Side-chain substitutions in a nanobody directed at a BAG domain

The target is a BAG domain-containing protein from Mesangiospermae, with the sequence: MRKNSRIQSAHRAISSVTMEVDKLAEQVSAIEKSISSGIKVPEVQITTLIEMLMRQALKLDSISAEGDATSLKNLQGKRVQKCVETLDVLKISNAKVKPVIVTTKWETFDPPRALAQWEIFD

The starting nanobody, numbered sequentially rather than by an antibody scheme, is: EVQLQASGGGFVQPGGSLRLSCAASGSISSVYAIGWFRQAPGKEREFVSAIFWRGDGESYYADSVKGRFTISRDNSKNTVYLQMNSLRAEDTATYYCAPWSVSYRGSGYDYWGQGTQVTVSS

Predicted starting complex, target first:
């Protein structure tokens, strides 16, 4: 009875982490798609997501798991590790994405602001 | 790179207290979290506690030490502390501090160093 209660407690804690990792993995996938499409994301979005994933891995490390719960805990730990590794790579790729300059007023008589680049004055 | 040095171990009677220190040098700003780990003779190294280096310093504890140990940090001194209260014989181990990582189980952690010995004995 007490051993089964601890196993059930670990399963519930791991399930809670699993649900959160599912949400975070969706965000990793969304960032990956944005960057692969040439759309730069704010770097803080990537680093915040890494920190949120690391919090889940720390929660897993604090859970004492036995029996079936051990394999579930290890599975989620590997998922988090892969997500963080992906984000580390994406952080590098994201830094190389050039901002898209969209000239929405090219049809007006005003010239586009493309002439006012980085050298305004100095 | 970051370099971490644990200190403050010693001999103490059951029910006693000790405070461990983990002094960091080098590139501490690149570290997400710092963790305490321990290894008793004949046992595997196990997670004890971790604290995020940035933000509000969210802290995590293994089930076996919750309520007895408190991790804290002093960013101005680049130091993490582990306050260990209500010590028990089973807390006897070499204690190590290291950057915490989702990959720590599979990584070669050169940061493990010598550690600091904690012995709880009557």
């Amino acid at each position: 009875m007490r051993k089964n209660s601890r196993i059930q407690s670990a399963h519930r804690a791991i399930s809670s982490v699993t649900m959160e990792v599912d949400k975070l993995a969706e965000q990793v996938s969304a960032i990956e798609k944005s960057i692969s499409s040439g759309i730069k994301v704010p770097e803080v979005q990537i680093t915040t997501l890494i920190e949120m994933l690391m919090r889940q891995a720390l929660k897993l490390d604090s859970i004492s798991a036995e029996g079936d719960a051990t394999s579930l805990k290890n599975l989620q730990g590997k998922r988090v590790q892969k997500c963080v590794e992906t984000l580390d790579v994406l952080k590098i790729s994201n830094a190389k994405v050039k901002p898209v300059i969209v000239t929405t007023k090219w049809e007006t008589f005003d010239p586009p602001r493309a002439l006012a680049q980085w050298e305004i004055f100095d | 790179e970051v370099q971490l040095q644990a200190s403050g171990g010693g001999f103490v009677q059951p029910g006693g207290s000790l405070r461990l220190s983990c002094a960091a040098s080098g590139s501490i700003s690149s570290v997400y979290a710092i963790g305490w780990f321990r290894q008793a003779p004949g046992k595997e190294r196990e997670f004890v506690s971790a604290i995020f280096w940035r933000g509000d310093g969210e802290s995590y504890y293994a089930d076996s030490v919750k309520g007895r140990f408190t991790i804290s940090r002093d960013n101005s001194k680049n130091t993490v502390y582990l306050q260990m209260n209500s010590l028990r014989a089973e807390d006897t181990a070499t204690y190590y501090c290291a950057p915490w990582s989702v990959s720590y189980r599979g990584s070669g952690y050169d940061y493990w160093g010598q550690g600091t010995q904690v012995t709880v004995s009557s």

All structures here, and all verdicts on whether binding strengthens, weakens or holds, come from computation rather than measurement.

The first variant changes binder Ile28 to Thr, Ala33 to Val and Trp100 to Tyr. Predicted affinity rises. Position 28 makes no lasting contact either way, but Val33 reaches target Leu58, which alanine did not. Tyr100 in CDR3 gives up tryptophan's packing on target Met54, keeps the packing on Ala57 and Leu58 and the hydrogen bond to Asp61, and adds a bond to the Ala57 backbone. Either position could supply the gain, and all three substitutions pass into the incumbent, the best design so far.

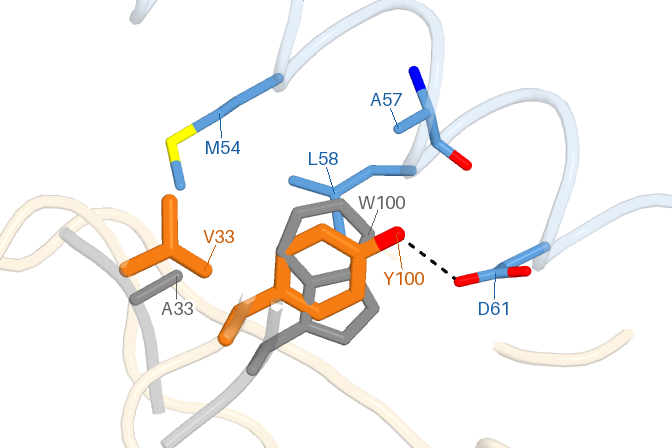
Trp100 to Tyr and Ala33 to Val beside target Met54, Ala57, Leu58 and Asp61, with old side chains gray, new ones orange and target residues blue. In every panel, a dashed line is a polar contact in that particular model; the text goes by what most predictions agree on, which may be fewer bonds.

The next variant takes Tyr32 to Met, Ala50 to Val and Tyr100 to Phe. It is strongly disfavored by the calculation, which finds no reliable binding mode. In the incumbent, Tyr32 of CDR1 lies against target Thr47, Ile50, Glu51 and Met54. Phenylalanine at 100 lacks the hydroxyl for side-chain hydrogen bonding, a plausible cost that cannot be separated from the other changes.

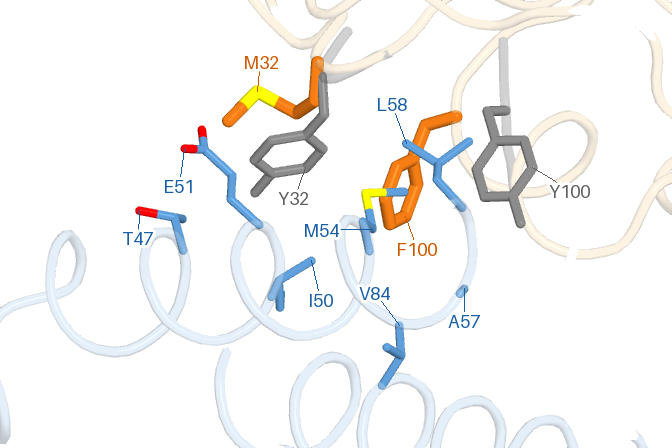
Tyr100 to Phe and Tyr32 to Met, laid onto the earlier pose, near target Ile50, Met54 and Leu58.

With Tyr100 to Trp, Ser101 to Tyr and Val102 to Leu, predicted affinity falls sharply. Trp100 still bonds to target Asp61 but not to the Ala57 backbone. Tyr101 finds target Met54 and Val84, while Leu102 loses valine's hold on Gln81 and Val84. Backbone bonds from the binder framework to target Ser62 also disappear, so the added bulk may seat the loop less well.

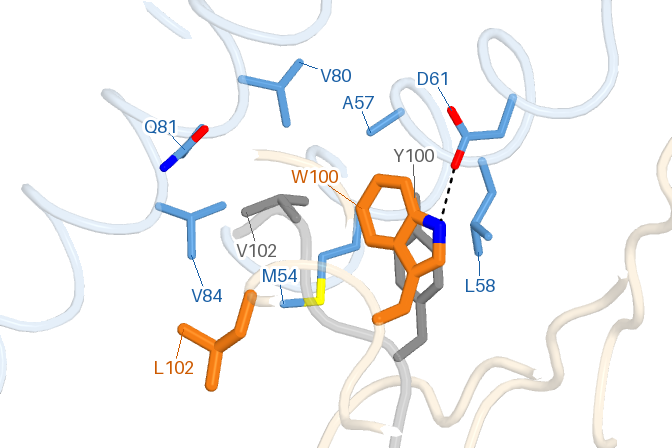
Tyr100 to Trp and Val102 to Leu with target Ala57, Asp61, Gln81 and Val84.

A variant carrying Phe52 to Ile, Glu58 to Gly and Tyr100 to Trp scores far below the incumbent. Glycine removes the salt bridge from CDR2 to target Arg55, Ile52 no longer reaches target Leu58, and Trp100 makes neither of tyrosine's hydrogen bonds. The binder shifts, probably because it loosens in several places at once.

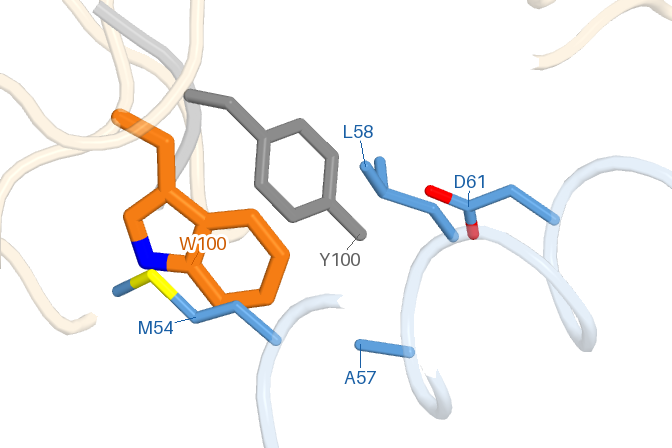
Tyr100 to Trp beside target Met54, Ala57, Leu58 and Asp61.

Ala50 to Leu, Val102 to Tyr and Ser107 to His together underperform badly in silico. Leu50 packs on target Leu58, which alanine only grazed, but the binder moves and its Val33 loses that same leucine. Tyr102 keeps target Gln81 and loses Val84, and position 107 remains unengaged. The larger side chains appear to displace existing packing.

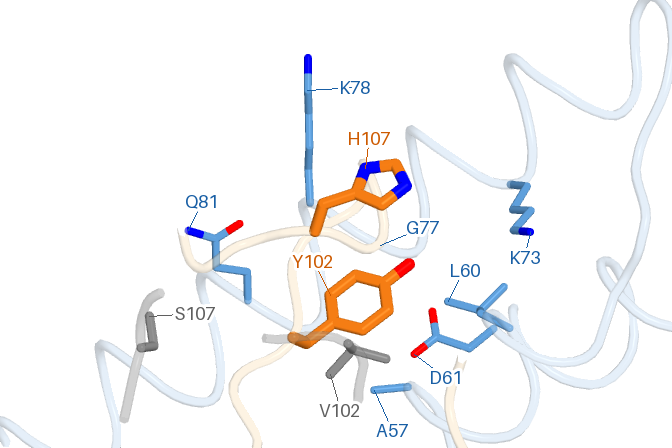
Val102 to Tyr and Ser107 to His near target Asp61, Gly77 and Gln81.

Changing Ser103 to His and Tyr104 to Asn leaves predicted affinity about level. His103 rests on target Gln81 and Glu85 without serine's hydrogen bond to the latter. Asn104 lets go of target Asp61, but binder Arg105 forms a salt bridge there, which may compensate. The incumbent stays.

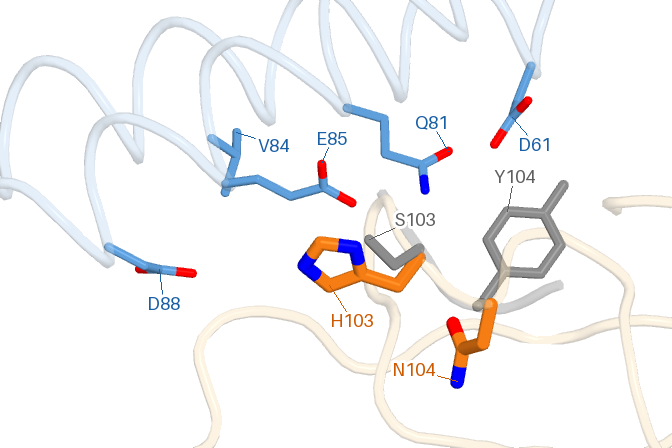
Ser103 to His and Tyr104 to Asn with target Asp61, Gln81 and Glu85.

The pairing of Phe52 to Asn with Tyr100 to Leu is heavily disfavored by the calculation, and no dependable complex emerges. Phe52 had covered target Glu51, Arg55 and Leu58. Leucine at 100 stays hydrophobic but cannot make tyrosine's side-chain hydrogen bonds, which may be part of the trouble.

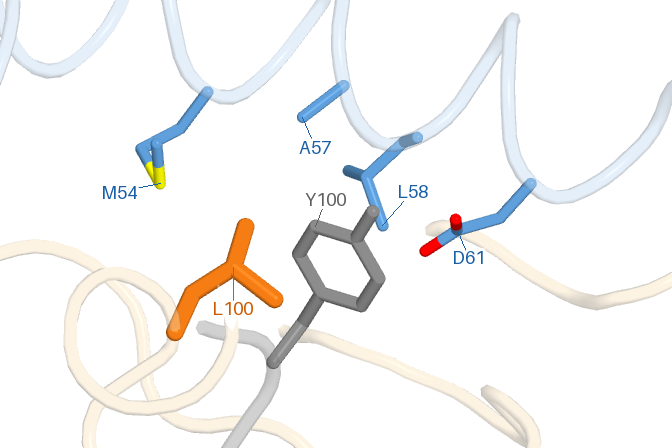
Tyr100 to Leu near target Met54, Ala57, Leu58 and Asp61.

Predicted affinity drops steeply with Phe52 to Gln, Val102 to Ala and Ser107 to Lys. Gln52 merely brushes target Arg55, and Lys107 finds no partner. Ala102 retains target Gln81 but seems too short for Val84, and binder Tyr104 loses its hydrogen bond to target Asp61.

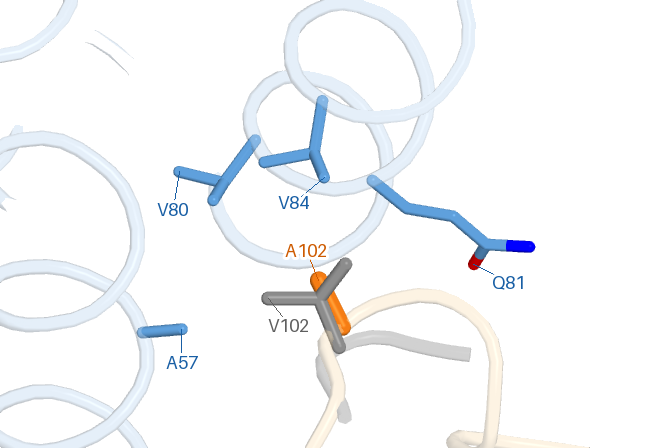
Val102 to Ala beside target Ala57, Val80, Gln81 and Val84.

Tyr100 to Asp with Tyr104 to Ser scores below the incumbent. Both tyrosines had bonded to target Asp61; now Asp100 touches only target Met54, and Ser104 has no steady partner. A carboxylate is likely a poor match for a site that is partly hydrophobic and partly acidic.

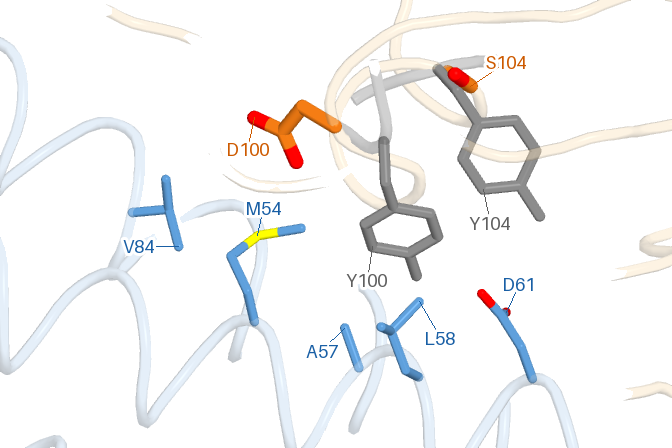
Tyr100 to Asp and Tyr104 to Ser with target Met54, Leu58 and Asp61.

The variant with Tyr32 to Lys and Ala50 to Arg underperforms by a wide margin in silico, with no credible docked arrangement. Lysine removes the ring that lay on the target helix, and arginine puts a long, charged side chain where a methyl group sat by target Leu58. This pair alone cannot show which matters more.

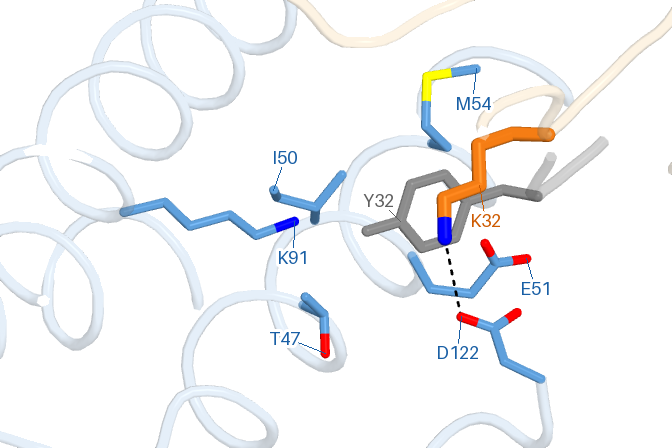
Tyr32 to Lys near target Thr47, Ile50, Glu51 and Met54.

When Phe52 goes to Glu and Val102 to Leu, predicted affinity falls. Glu52 forms a salt bridge with target Arg55, but binder Glu58 loses its own, so the bridge merely changes hands. Leu102 moves from target Gln81 and Val84 to Ile50 and Met54, and binder Tyr100 loses its bond to the target Ala57 backbone.

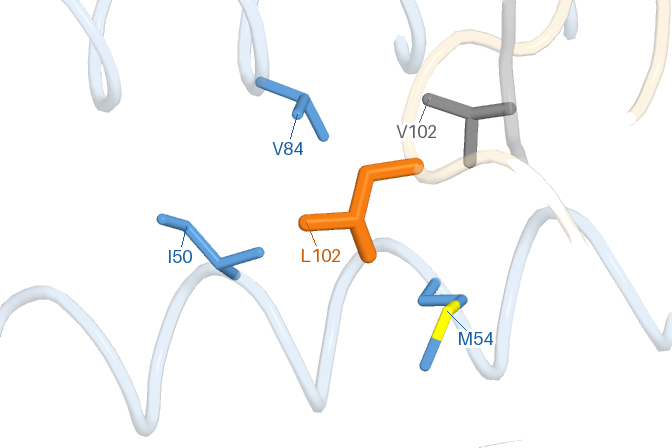
Val102 to Leu, with the old binder laid onto the new pose, among target Ile50, Met54 and Val84.

Combining Tyr32 to Arg, Ala50 to Ile and Phe52 to Tyr gives a variant that scores far below the incumbent. Its placement is too uncertain for new contacts to be read. Position 50 has again grown in a disfavored design, which suggests there is little room beside target Leu58.

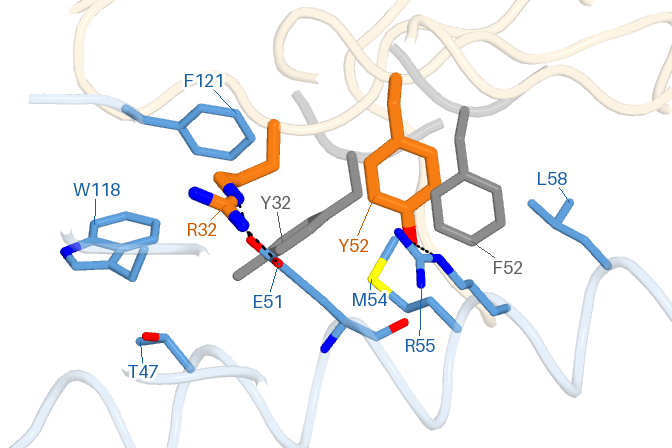
Tyr32 to Arg and Phe52 to Tyr near target Glu51, Met54, Arg55 and Leu58.

Another variant changes Val33 to Asn, Phe52 to Tyr, Tyr100 to Leu and Ser101 to Thr. The calculation strongly disfavors it and settles on no trustworthy pose. A polar amide replaces the valine that packed on target Leu58, and position 100 loses its hydroxyl. Both are plausible costs, though neither is isolated.

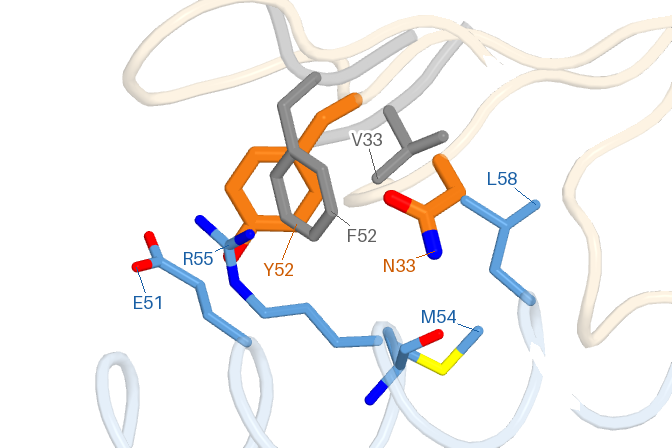
Phe52 to Tyr and Val33 to Asn beside target Met54, Arg55 and Leu58.

With Val33 to Leu and Ala50 to Val, predicted affinity falls a long way. Locally the packing looks fuller, since both new side chains meet target Leu58 and Leu33 adds Met54. However, framework Phe47 comes away from target Leu58 and Asp61, and binder Tyr61 loses its backbone bond to target Ser62. Overfilling one spot may lift the neighboring surface off.

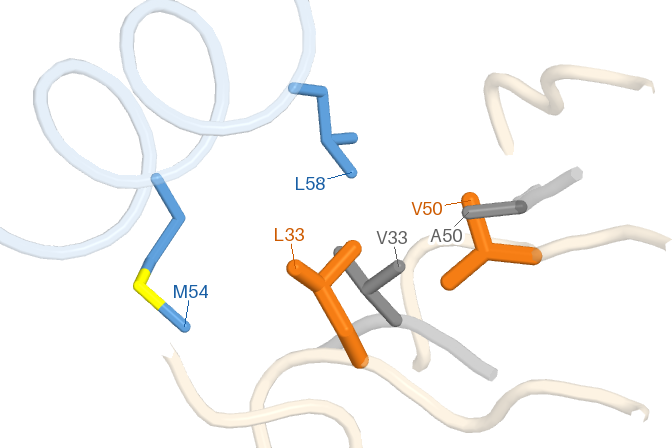
Val33 to Leu and Ala50 to Val with target Met54 and Leu58.

Glu58 to Asp, Tyr100 to Thr and Tyr104 to Thr yield a variant that scores well below the incumbent. Aspartate preserves the salt bridge to target Arg55, so suspicion falls on the threonines, neither of which reaches target Asp61. A hydroxyl on so short a side chain apparently cannot stand in for Tyr100. Framework bonds to target Ser62 and Ser64 are lost too.

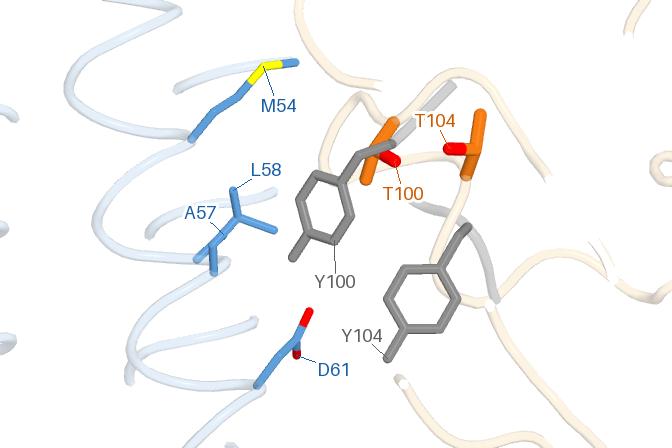
Tyr100 to Thr and Tyr104 to Thr near target Met54, Ala57, Leu58 and Asp61.

The calculation heavily disfavors Glu58 to Tyr combined with Ser103 to Lys. Tyr58 lies against target Arg55 but cannot pair with its charge. Lys103 touches target Glu85 without forming a salt bridge, and serine's hydrogen bond is gone. Binder Asp63 also loses its bonds to target Ser62 and Ser64.

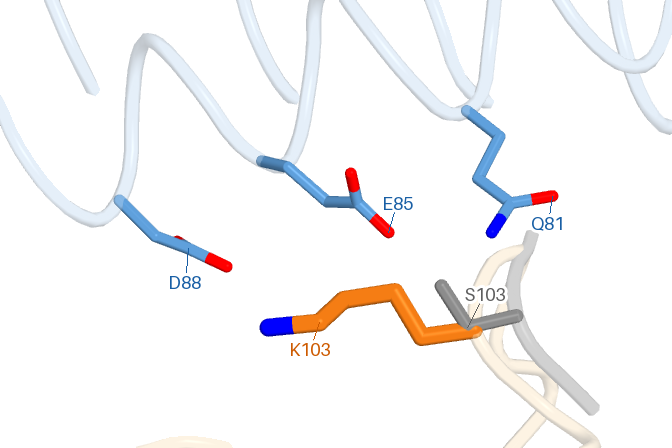
Ser103 to Lys beside target Gln81, Glu85 and Asp88.

A variant with Ser103 to Tyr and Tyr104 to Trp outperforms the incumbent in silico. Tyr103 leaves target Gln81 and Glu85 and only skims Asp61. Trp104 trades tyrosine's bond to target Asp61 for broad packing on Met54, Ala57, Val80, Gln81 and Val84. Covering this largely hydrophobic patch with an indole ring is a likely source of the gain, though it is not tested alone. Both substitutions are carried forward.

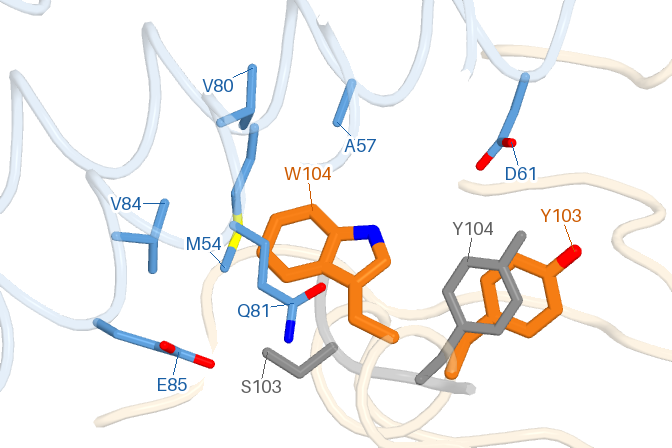
Tyr104 to Trp and Ser103 to Tyr with target Met54, Ala57, Val80, Gln81 and Val84.

Ser29 to Asp, Tyr32 to Lys, Phe52 to Ala and Gly106 to Glu together raise predicted affinity, and all four are kept. Lys32 gives up much of tyrosine's contact but stays on target Met54 and forms a salt bridge with Glu51, hinting that Arg50 was the problem in the earlier lysine variant. Asp29 and Ala52 make no steady contact, so the ring at 52 is dispensable here. Glu106 hydrogen-bonds to target Gln81, although it sits near the like charge of Glu85. Binder Tyr103 gains a bond to target Asp88. No single substitution can be credited.

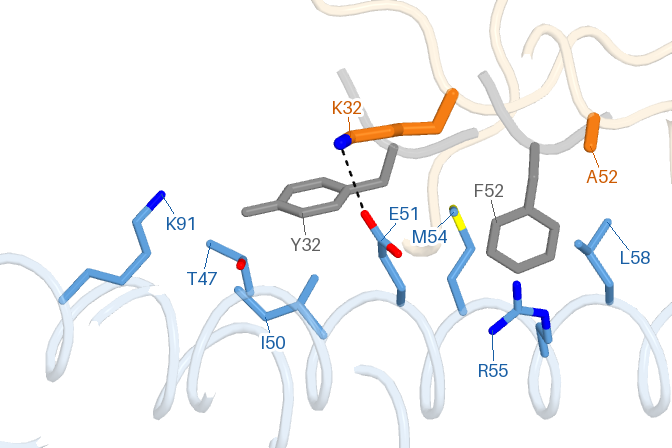
Tyr32 to Lys and Phe52 to Ala near target Glu51, Met54, Arg55 and Leu58.

This variant is the best overall, with a confidently modelled interface, and it scores far above the starting nanobody. Its sequence is: EVQLQASGGGFVQPGGSLRLSCAASGSTDSVKVIGWFRQAPGKEREFVSAIAWRGDGESYYADSVKGRFTISRDNSKNTVYLQMNSLRAEDTATYYCAPYSVYWRESGYDYWGQGTQVTVSS

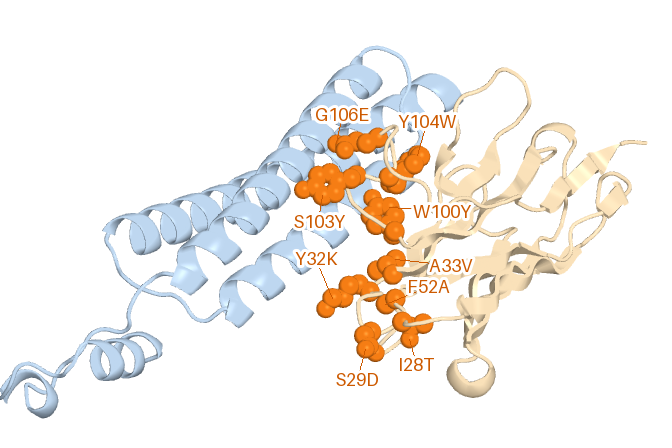
The final complex, with the target pale blue, the binder pale orange and side chains that differ from the start as orange spheres.

For this target, the predictions favor a close fit over the helical patch of Met54, Ala57, Leu58 and Val84. On the binder, that means valine at 33 and 102, alanine at 50, and tyrosine at 100, which both packs and hydrogen-bonds. Large aromatics are favored as a pair at 103 and 104, though their placement varies: in the final model Tyr103 lies on target Gln81, Val84 and Glu85, while Trp104 bonds to target Asp61.

Around that patch, the predictions favor complementary charges, with binder Lys32 on target Glu51, binder Glu58 on target Arg55, and binder Arg105 on target Asp61. The framework contributes through Phe47 and Tyr60 on target Leu58, and through hydrogen bonds from Tyr61 and Asp63 to the target stretch from Ser62 to Ser64. Position 52 needs no large side chain in the final setting.

The changes to avoid are enlarging position 50, replacing Tyr100 or Val102, and removing the acid at 58. Every variant that does one of these is disfavored, though always alongside other substitutions, and a new local contact is seldom worth a predicted loss of the framework's hold.